Designing a nanobody against the Avd protein

The target was Avd, a protein of a diversity-generating retroelement from Betaproteobacteria. Its site was a mostly helical surface where nonpolar and aromatic side chains lay among charged ones.

Target sequence: MNRPQGRGATALEKHYAFLLWLLPTLEQFPRGQKFLLGDRMQTAALLTMEALVEATYSRRPDAILNRANLDLEKLRVLCRLAHDLRHLDHRRYEFAARALDETGRLVGGWRKALQARTGDADGPE

Starting nanobody, 112 residues: EVQLVESGGGLVQAGGSLRLSCVASGITIKNRYLAWYRQPPGNERDWVATIVRSYTNYADSVKGRFTVSRDNAKNTLYLQMNSLEPEDTATYYCWDGPDDIWGQGTLVTVSS

Folding the sequences together gives this model.
């Protein structure tokens, strides 16, 4: 984290703050769902974090950020499922959805900034 | 009932400092996901800082100048604002993310 700047650093920091809320929240799921749905949600959330870290140190981050977007989408759907099964109340679901949308927007901005650098340089010619 | 009440806003000259307080009732703030937002005149609400457990993070525009902290004994969230600039002029709100509860806000005006 000491190297990333701009949207990349912000995306990782915001997602990390969200994990500090999400993981304890998943521990409160009923035992049967904690180890099924909760585990899947935790996995998608951690894979997102790992991809954001990896992208910071990659020379070709675009594919990694695309994978992060997919994991964010998986997590959005899983949060909706948890809500529909009444393991997340409406307020917690709305909080999670907004947090994931914000992370997604920051990842999108990161990808856009990478494209602008390549296009502005016209270097890949 | 969860309530958040901000205070400490006012008029300050550029380069000055101000500390905002957000007193919580109906919840215990320890370890809780809390944030500061600000709304400049005529603009949308912008994120300023987040604190959750011992972790803090900040918008780029305030990094190094603002510090978020909490006092669990007083059930109070703080925002220490140093090196204030006219662009920091806004109504500042504290937010309890998981409950989606906002305070009423406190106005900070930074003059040249």
């Amino acid at each position: 984290m000491n190297r990333p700047q701009g949207r990349g650093a912000t995306a990782l920091e915001k997602h990390y703050a969200f994990l500090l809320w999400l993981l304890p929240t998943l521990e409160q799921f009923p035992r049967g769902q904690k180890f099924l749905l909760g585990d899947r949600m935790q996995t998608a959330a951690l894979l997102t974090m790992e991809a954001l870290v990896e992208a910071t140190y990659s020379r070709r981050p675009d594919a990694i950020l695309n994978r992060a977007n997919l994991d964010l989408e998986k997590l959005r759907v899983l949060c909706r499922l948890a809500h529909d099964l009444r393991h997340l109340d409406h307020r917690r679901y709305e909080f999670a959805a907004r947090a994931l949308d914000e992370t997604g927007r920051l990842v999108g901005g990161w990808r856009k900034a990478l494209q602008a650098r390549t296009g502005d340089a016209d270097g890949p010619e | 009932e969860v309530q958040l009440v901000e205070s400490g806003g006012g008029l300050v000259q550029a380069g000055g400092s101000l500390r905002l307080s957000c007193v919580a009732s109906g919840i215990t703030i320890k370890n809780r996901y809390l944030a500061w937002y600000r709304q400049p005149p005529g603009n949308e609400r912008d994120w300023v800082a987040t604190i959750v457990r011992s972790y803090t993070n900040y918008a780029d525009s305030v990094k190094g100048r603002f510090t978020v902290s909490r006092d669990n004994a007083k059930n109070t969230l703080y925002l220490q604002m140093n090196s204030l600039e006219p662009e920091d002029t806004a109504t500042y709100y504290c937010w309890d993310g998981p409950d989606d509860i906002w305070g009423q806000g406190t106005l900070v005006t930074v003059s040249s």

Residues are numbered sequentially along each chain, not by an antibody scheme. The site drew on target residues from Gly6 to Pro24 and from Arg91 to Glu102, and the binder met it with its loops (CDR1, CDR2 and CDR3) and its framework. All structures and binding outcomes here were computed, not measured. Each trial made one swap in the parent sequence, meaning the best design up to that point.

Trial 1 put glutamate in place of Tyr55, a CDR2 residue that lay against target Glu13, Tyr16, Ala17 and Leu20 and hydrogen-bonded to the Glu13 backbone. Once this swap was made, the predicted interaction was severely undermined. No reliable pose emerged, probably because the swap removed a broad ring and brought negative charge near Glu13.

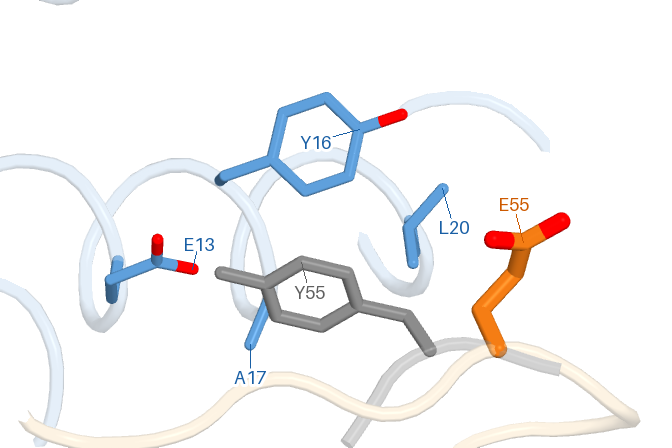
Glutamate (orange) in place of Tyr55 (gray), with target Glu13, Tyr16, Ala17 and Leu20 in blue. Throughout, dashed lines are the polar contacts of just the one model drawn; the text goes by what most predictions agree on, which may be fewer bonds.

Trial 2 put asparagine in place of Asp100, which grazed target Arg98 from CDR3. This variant's predicted binding was stronger, and it became the parent sequence. Asn100 hydrogen-bonded to target Glu94, while binder Asn57 lost its bond to the target Glu13 backbone and binder Pro98 left target Trp21. A neutral amide may have relieved repulsion from Glu94.

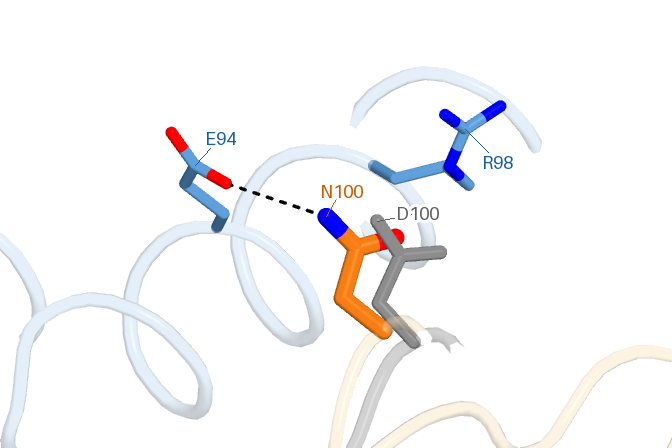
Asparagine in place of Asp100, with target Glu94 and Arg98.

Trial 3 put lysine in place of Arg32, a CDR1 residue without lasting target contact. The swap was predicted to benefit binding and joined Asn100 in the parent sequence. Lys32 made no lasting contact either, but binder Pro98 now rested on target Trp21 and Phe95. The effect was presumably indirect, perhaps through how the loops settled.

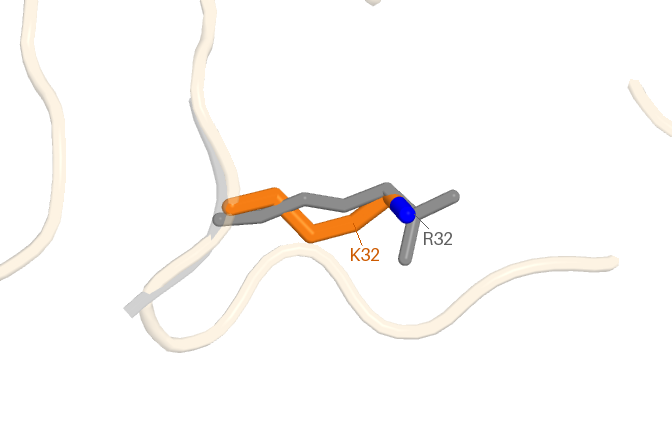
Lysine in place of binder Arg32.

Trial 4 put threonine in place of Asp99, which brushed target Arg91 from CDR3. With this swap made, the modelled interaction was weakened. Thr99 still brushed Arg91, but binder Asp60 no longer leaned on target Thr10. Losing a negative charge near the arginine may have been the cost.

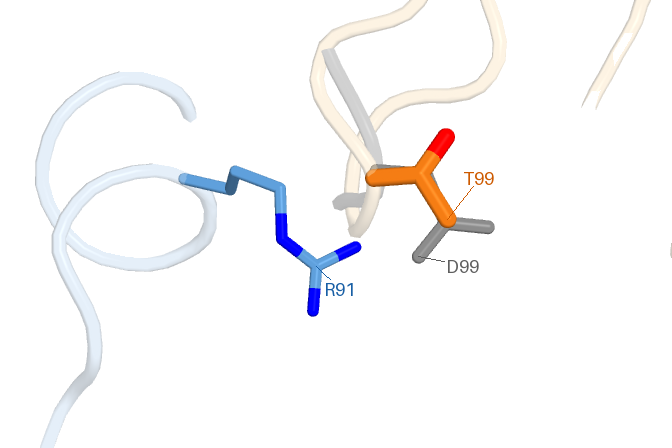
Threonine in place of Asp99, with target Arg91.

Trial 5 put serine in place of Tyr58, a CDR2 residue in faint contact with target Thr10. The variant's predicted binding was on par with that of the parent sequence, which was kept. Ser58 grazed target Thr10 and Glu13, and the bond from binder Asn100 to target Glu94, which had lapsed in the parent sequence, returned. The ring apparently contributed little.

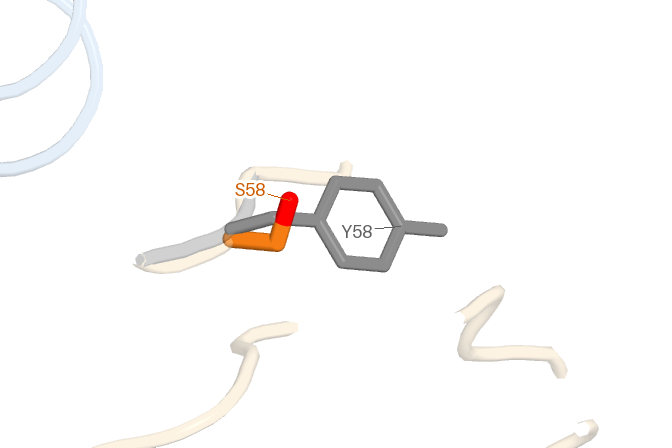
Serine in place of binder Tyr58.

Trial 6 put proline in place of Asp99, again beside target Arg91. Applied to this binder, the swap was predicted to be highly detrimental. The nanobody could not be placed with confidence. Proline removes the charge and restricts the backbone, and either change could have unsettled CDR3.

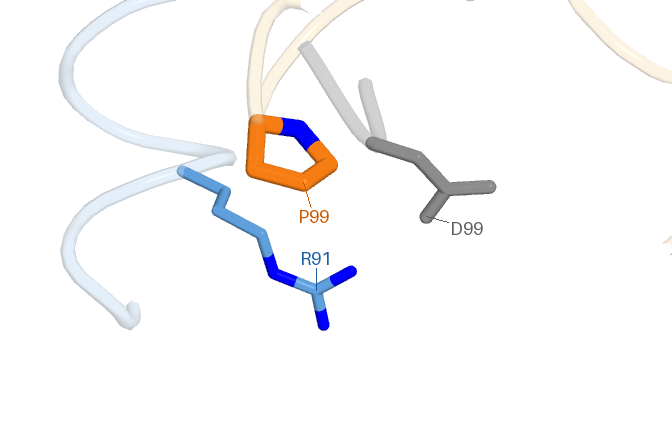
Proline in place of Asp99, overlaid on the parent sequence's pose, with target Arg91.

Trial 7 put glutamine in place of Tyr58, whose contact with target Thr10 was marginal. After this swap, the predicted interaction was essentially preserved, and the parent sequence stayed. Like serine, Gln58 only skimmed target Thr10 and Glu13, suggesting a tolerant position at the rim of the interface.

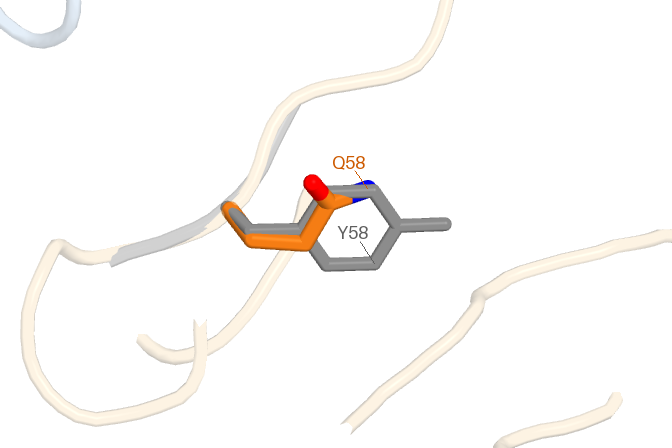
Glutamine in place of binder Tyr58.

Trial 8 put alanine in place of Gly97, a CDR3 residue just within reach of target Phe95. This variant's computed binding was far weaker than that of the parent sequence. No dependable pose was found. Glycine fits tight spaces and adopts backbone angles that other residues resist, so even a methyl group may have distorted the loop.

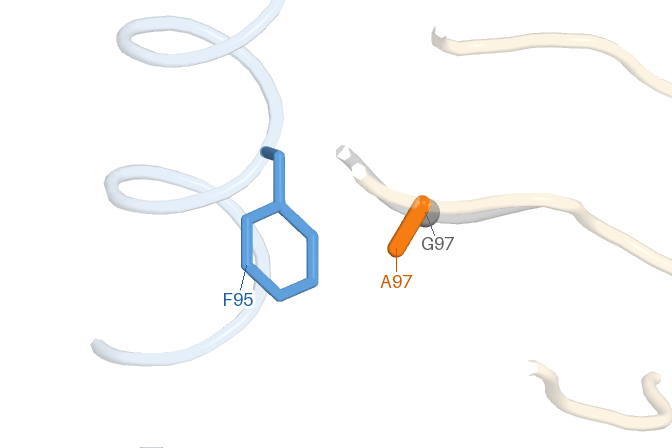
Alanine in place of Gly97, overlaid on the parent sequence's pose, with target Phe95.

Trial 9 put leucine in place of Gly97, the same light contact with target Phe95. The swap was predicted to harm binding greatly. Leu97 pressed against Phe95 and binder Tyr33 reached target Trp21, but binder Tyr37 lost its hydrogen bond and packing with target Glu102, and binder Trp47 left target Thr10. A side chain here seemed to disturb the wider fit, despite the local gain.

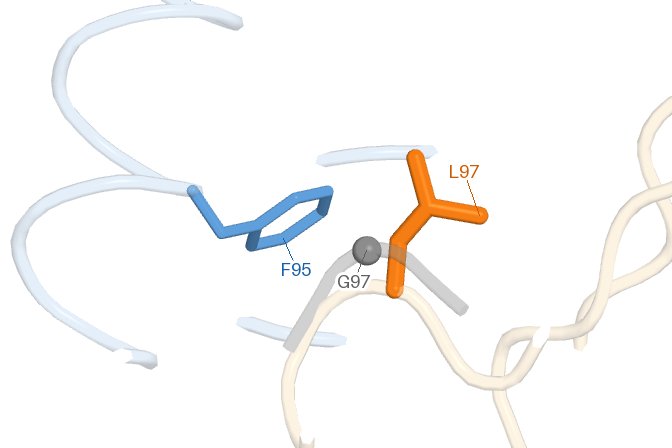
Leucine in place of Gly97, with target Phe95.

Trial 10 put phenylalanine in place of Trp95, a CDR3 residue resting on target Phe95 and Arg98. Once the swap was made, the predicted interaction held about level, and the parent sequence was retained. The new ring kept Arg98 but no longer lay against the target's Phe95. A smaller aromatic apparently sufficed.

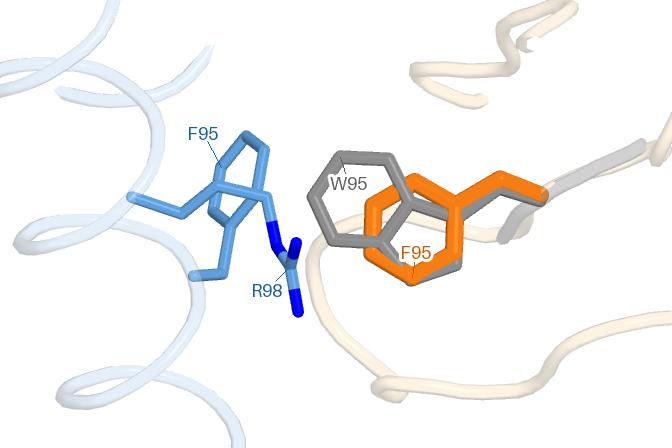
Phenylalanine in place of binder Trp95, with target Phe95 and Arg98.

Trial 11 put tryptophan in place of Asp99, the acid bordering target Arg91. The variant's predicted binding fell far below that of the parent sequence. Its pose was uncertain. As with threonine and proline, the charge was gone, and the bulky ring may have added crowding.

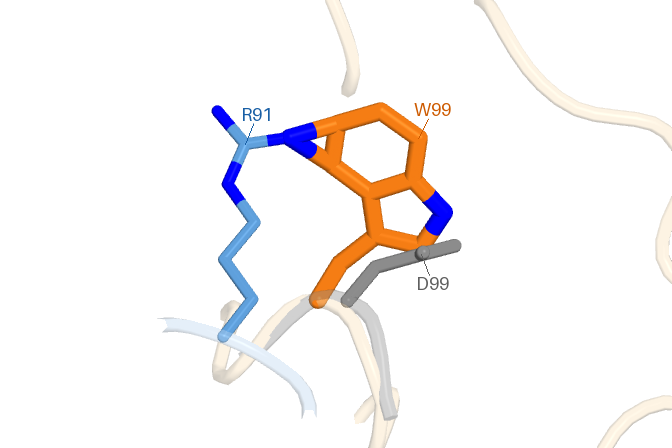
Tryptophan in place of Asp99, with target Arg91.

Trial 12 put isoleucine in place of Pro98, the CDR3 residue nestled against target Trp21 and Phe95. In this binder, the swap was predicted to be very damaging. No convincing complex resulted. Isoleucine is also nonpolar, so proline's compact ring or its hold on the backbone probably mattered.

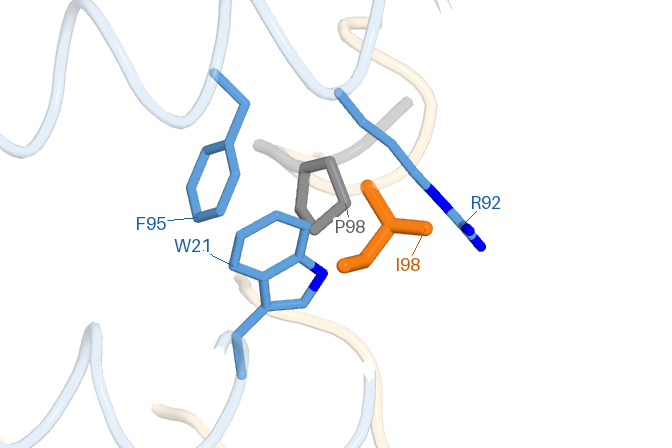
Isoleucine in place of Pro98, overlaid on the parent sequence's pose, with target Trp21, Arg92 and Phe95.

Trial 13 put phenylalanine in place of Val52, a CDR2 residue seated on target Ala17 and Leu20. With this swap, the modelled interaction was sharply weakened. The variant had no trustworthy pose, perhaps because the ring was too large for the space valine had filled against the helix.

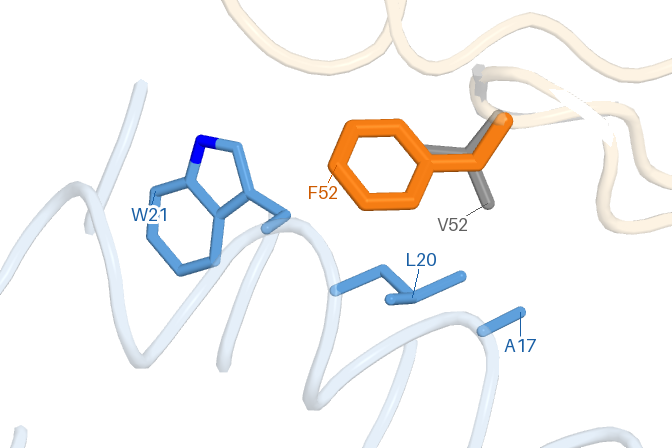
Phenylalanine in place of Val52, overlaid on the parent sequence's pose, with target Ala17, Leu20 and Trp21.

Trial 14 put asparagine in place of Tyr58, which lightly met target Thr10. This variant's predicted binding roughly matched that of the parent sequence, and it was not carried forward. Asn58 kept the same faint contact, again implying that little depended on this side chain.

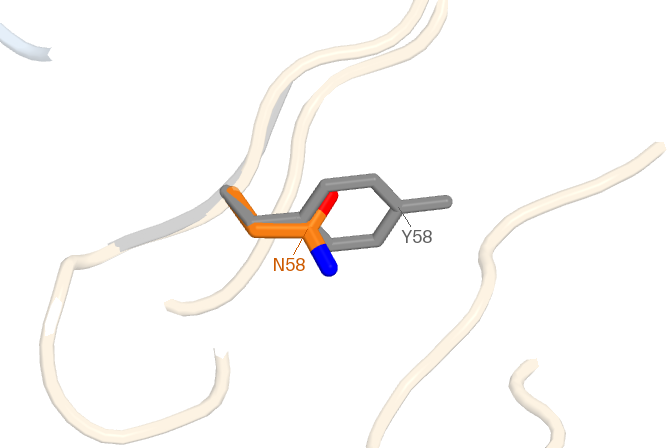
Asparagine in place of binder Tyr58.

Trial 15 put glutamate in place of Asp99, with its glancing contact to target Arg91. The swap was predicted to be neutral for binding, so the parent sequence stood. The longer Glu99 formed a salt bridge with Arg91. Across the swaps at this position, keeping a negative charge seemed to matter more than making a direct bridge.

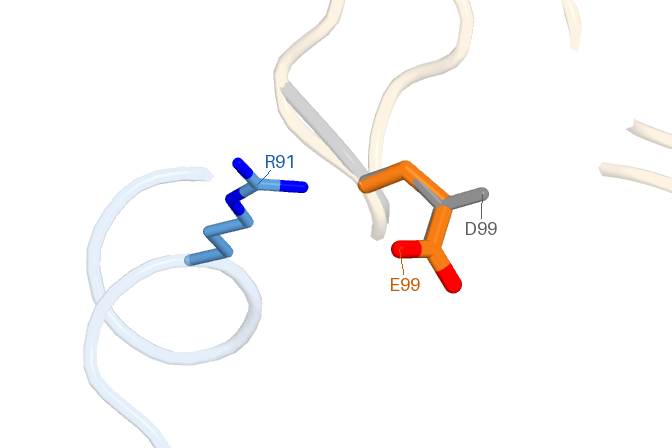
Glutamate in place of Asp99, with target Arg91.

Trial 16 put glutamine in place of Tyr33, a CDR1 residue lying against target Ala17 and Phe95. Once this swap was made, the predicted interaction was badly undermined. No pose could be assigned with confidence. A flexible polar side chain probably could not replace a ring that spanned both stretches of the site.

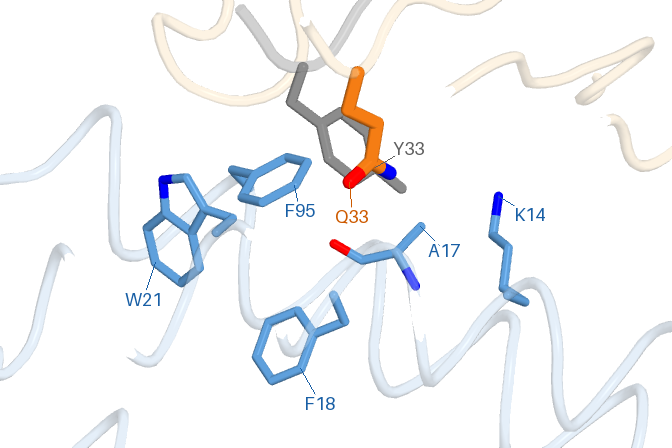
Glutamine in place of Tyr33, with target Lys14, Ala17, Phe18, Trp21 and Phe95.

The best design overall came from trial 3, with asparagine in place of Asp100 and lysine in place of Arg32. It was predicted to bind far better than the starting nanobody, and its interface was modelled with confidence.

Final sequence: EVQLVESGGGLVQAGGSLRLSCVASGITIKNKYLAWYRQPPGNERDWVATIVRSYTNYADSVKGRFTVSRDNAKNTLYLQMNSLEPEDTATYYCWDGPDNIWGQGTLVTVSS

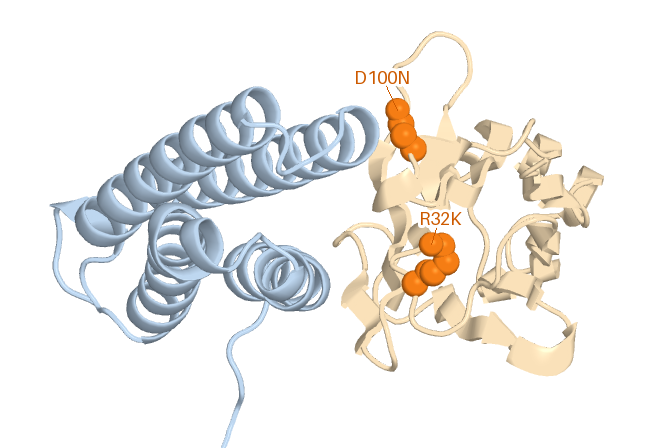
The final complex, with the target pale blue, the binder pale orange, and binder Lys32 and Asn100 as orange spheres.

The predictions favored a binder that fitted closely over target Ala17, Leu20, Trp21 and Phe95. That meant aromatic rings at binder positions 33 and 55, a small nonpolar side chain at 52, glycine at 97 and proline at 98, with either tryptophan or phenylalanine at 95. Framework contacts, never tested by a swap, completed the modelled interface: binder Tyr37 with target Glu102, binder Trp47 with target Thr10 and Lys14, binder Asp60 with target Thr10, binder Lys63 with target Thr10 and Glu13, and binder Trp102 with target Arg98.

The predictions also favored an acid at binder position 99, near target Arg91, but a neutral amide at 100, near target Glu94. Lysine was preferred to arginine at binder position 32, though no direct contact explained it, and position 58 accepted each polar replacement tried. The changes to avoid were trading the rings at 33 or 55 for flexible polar side chains, adding bulk at 52 or 97, giving up the proline at 98, and removing the negative charge at 99.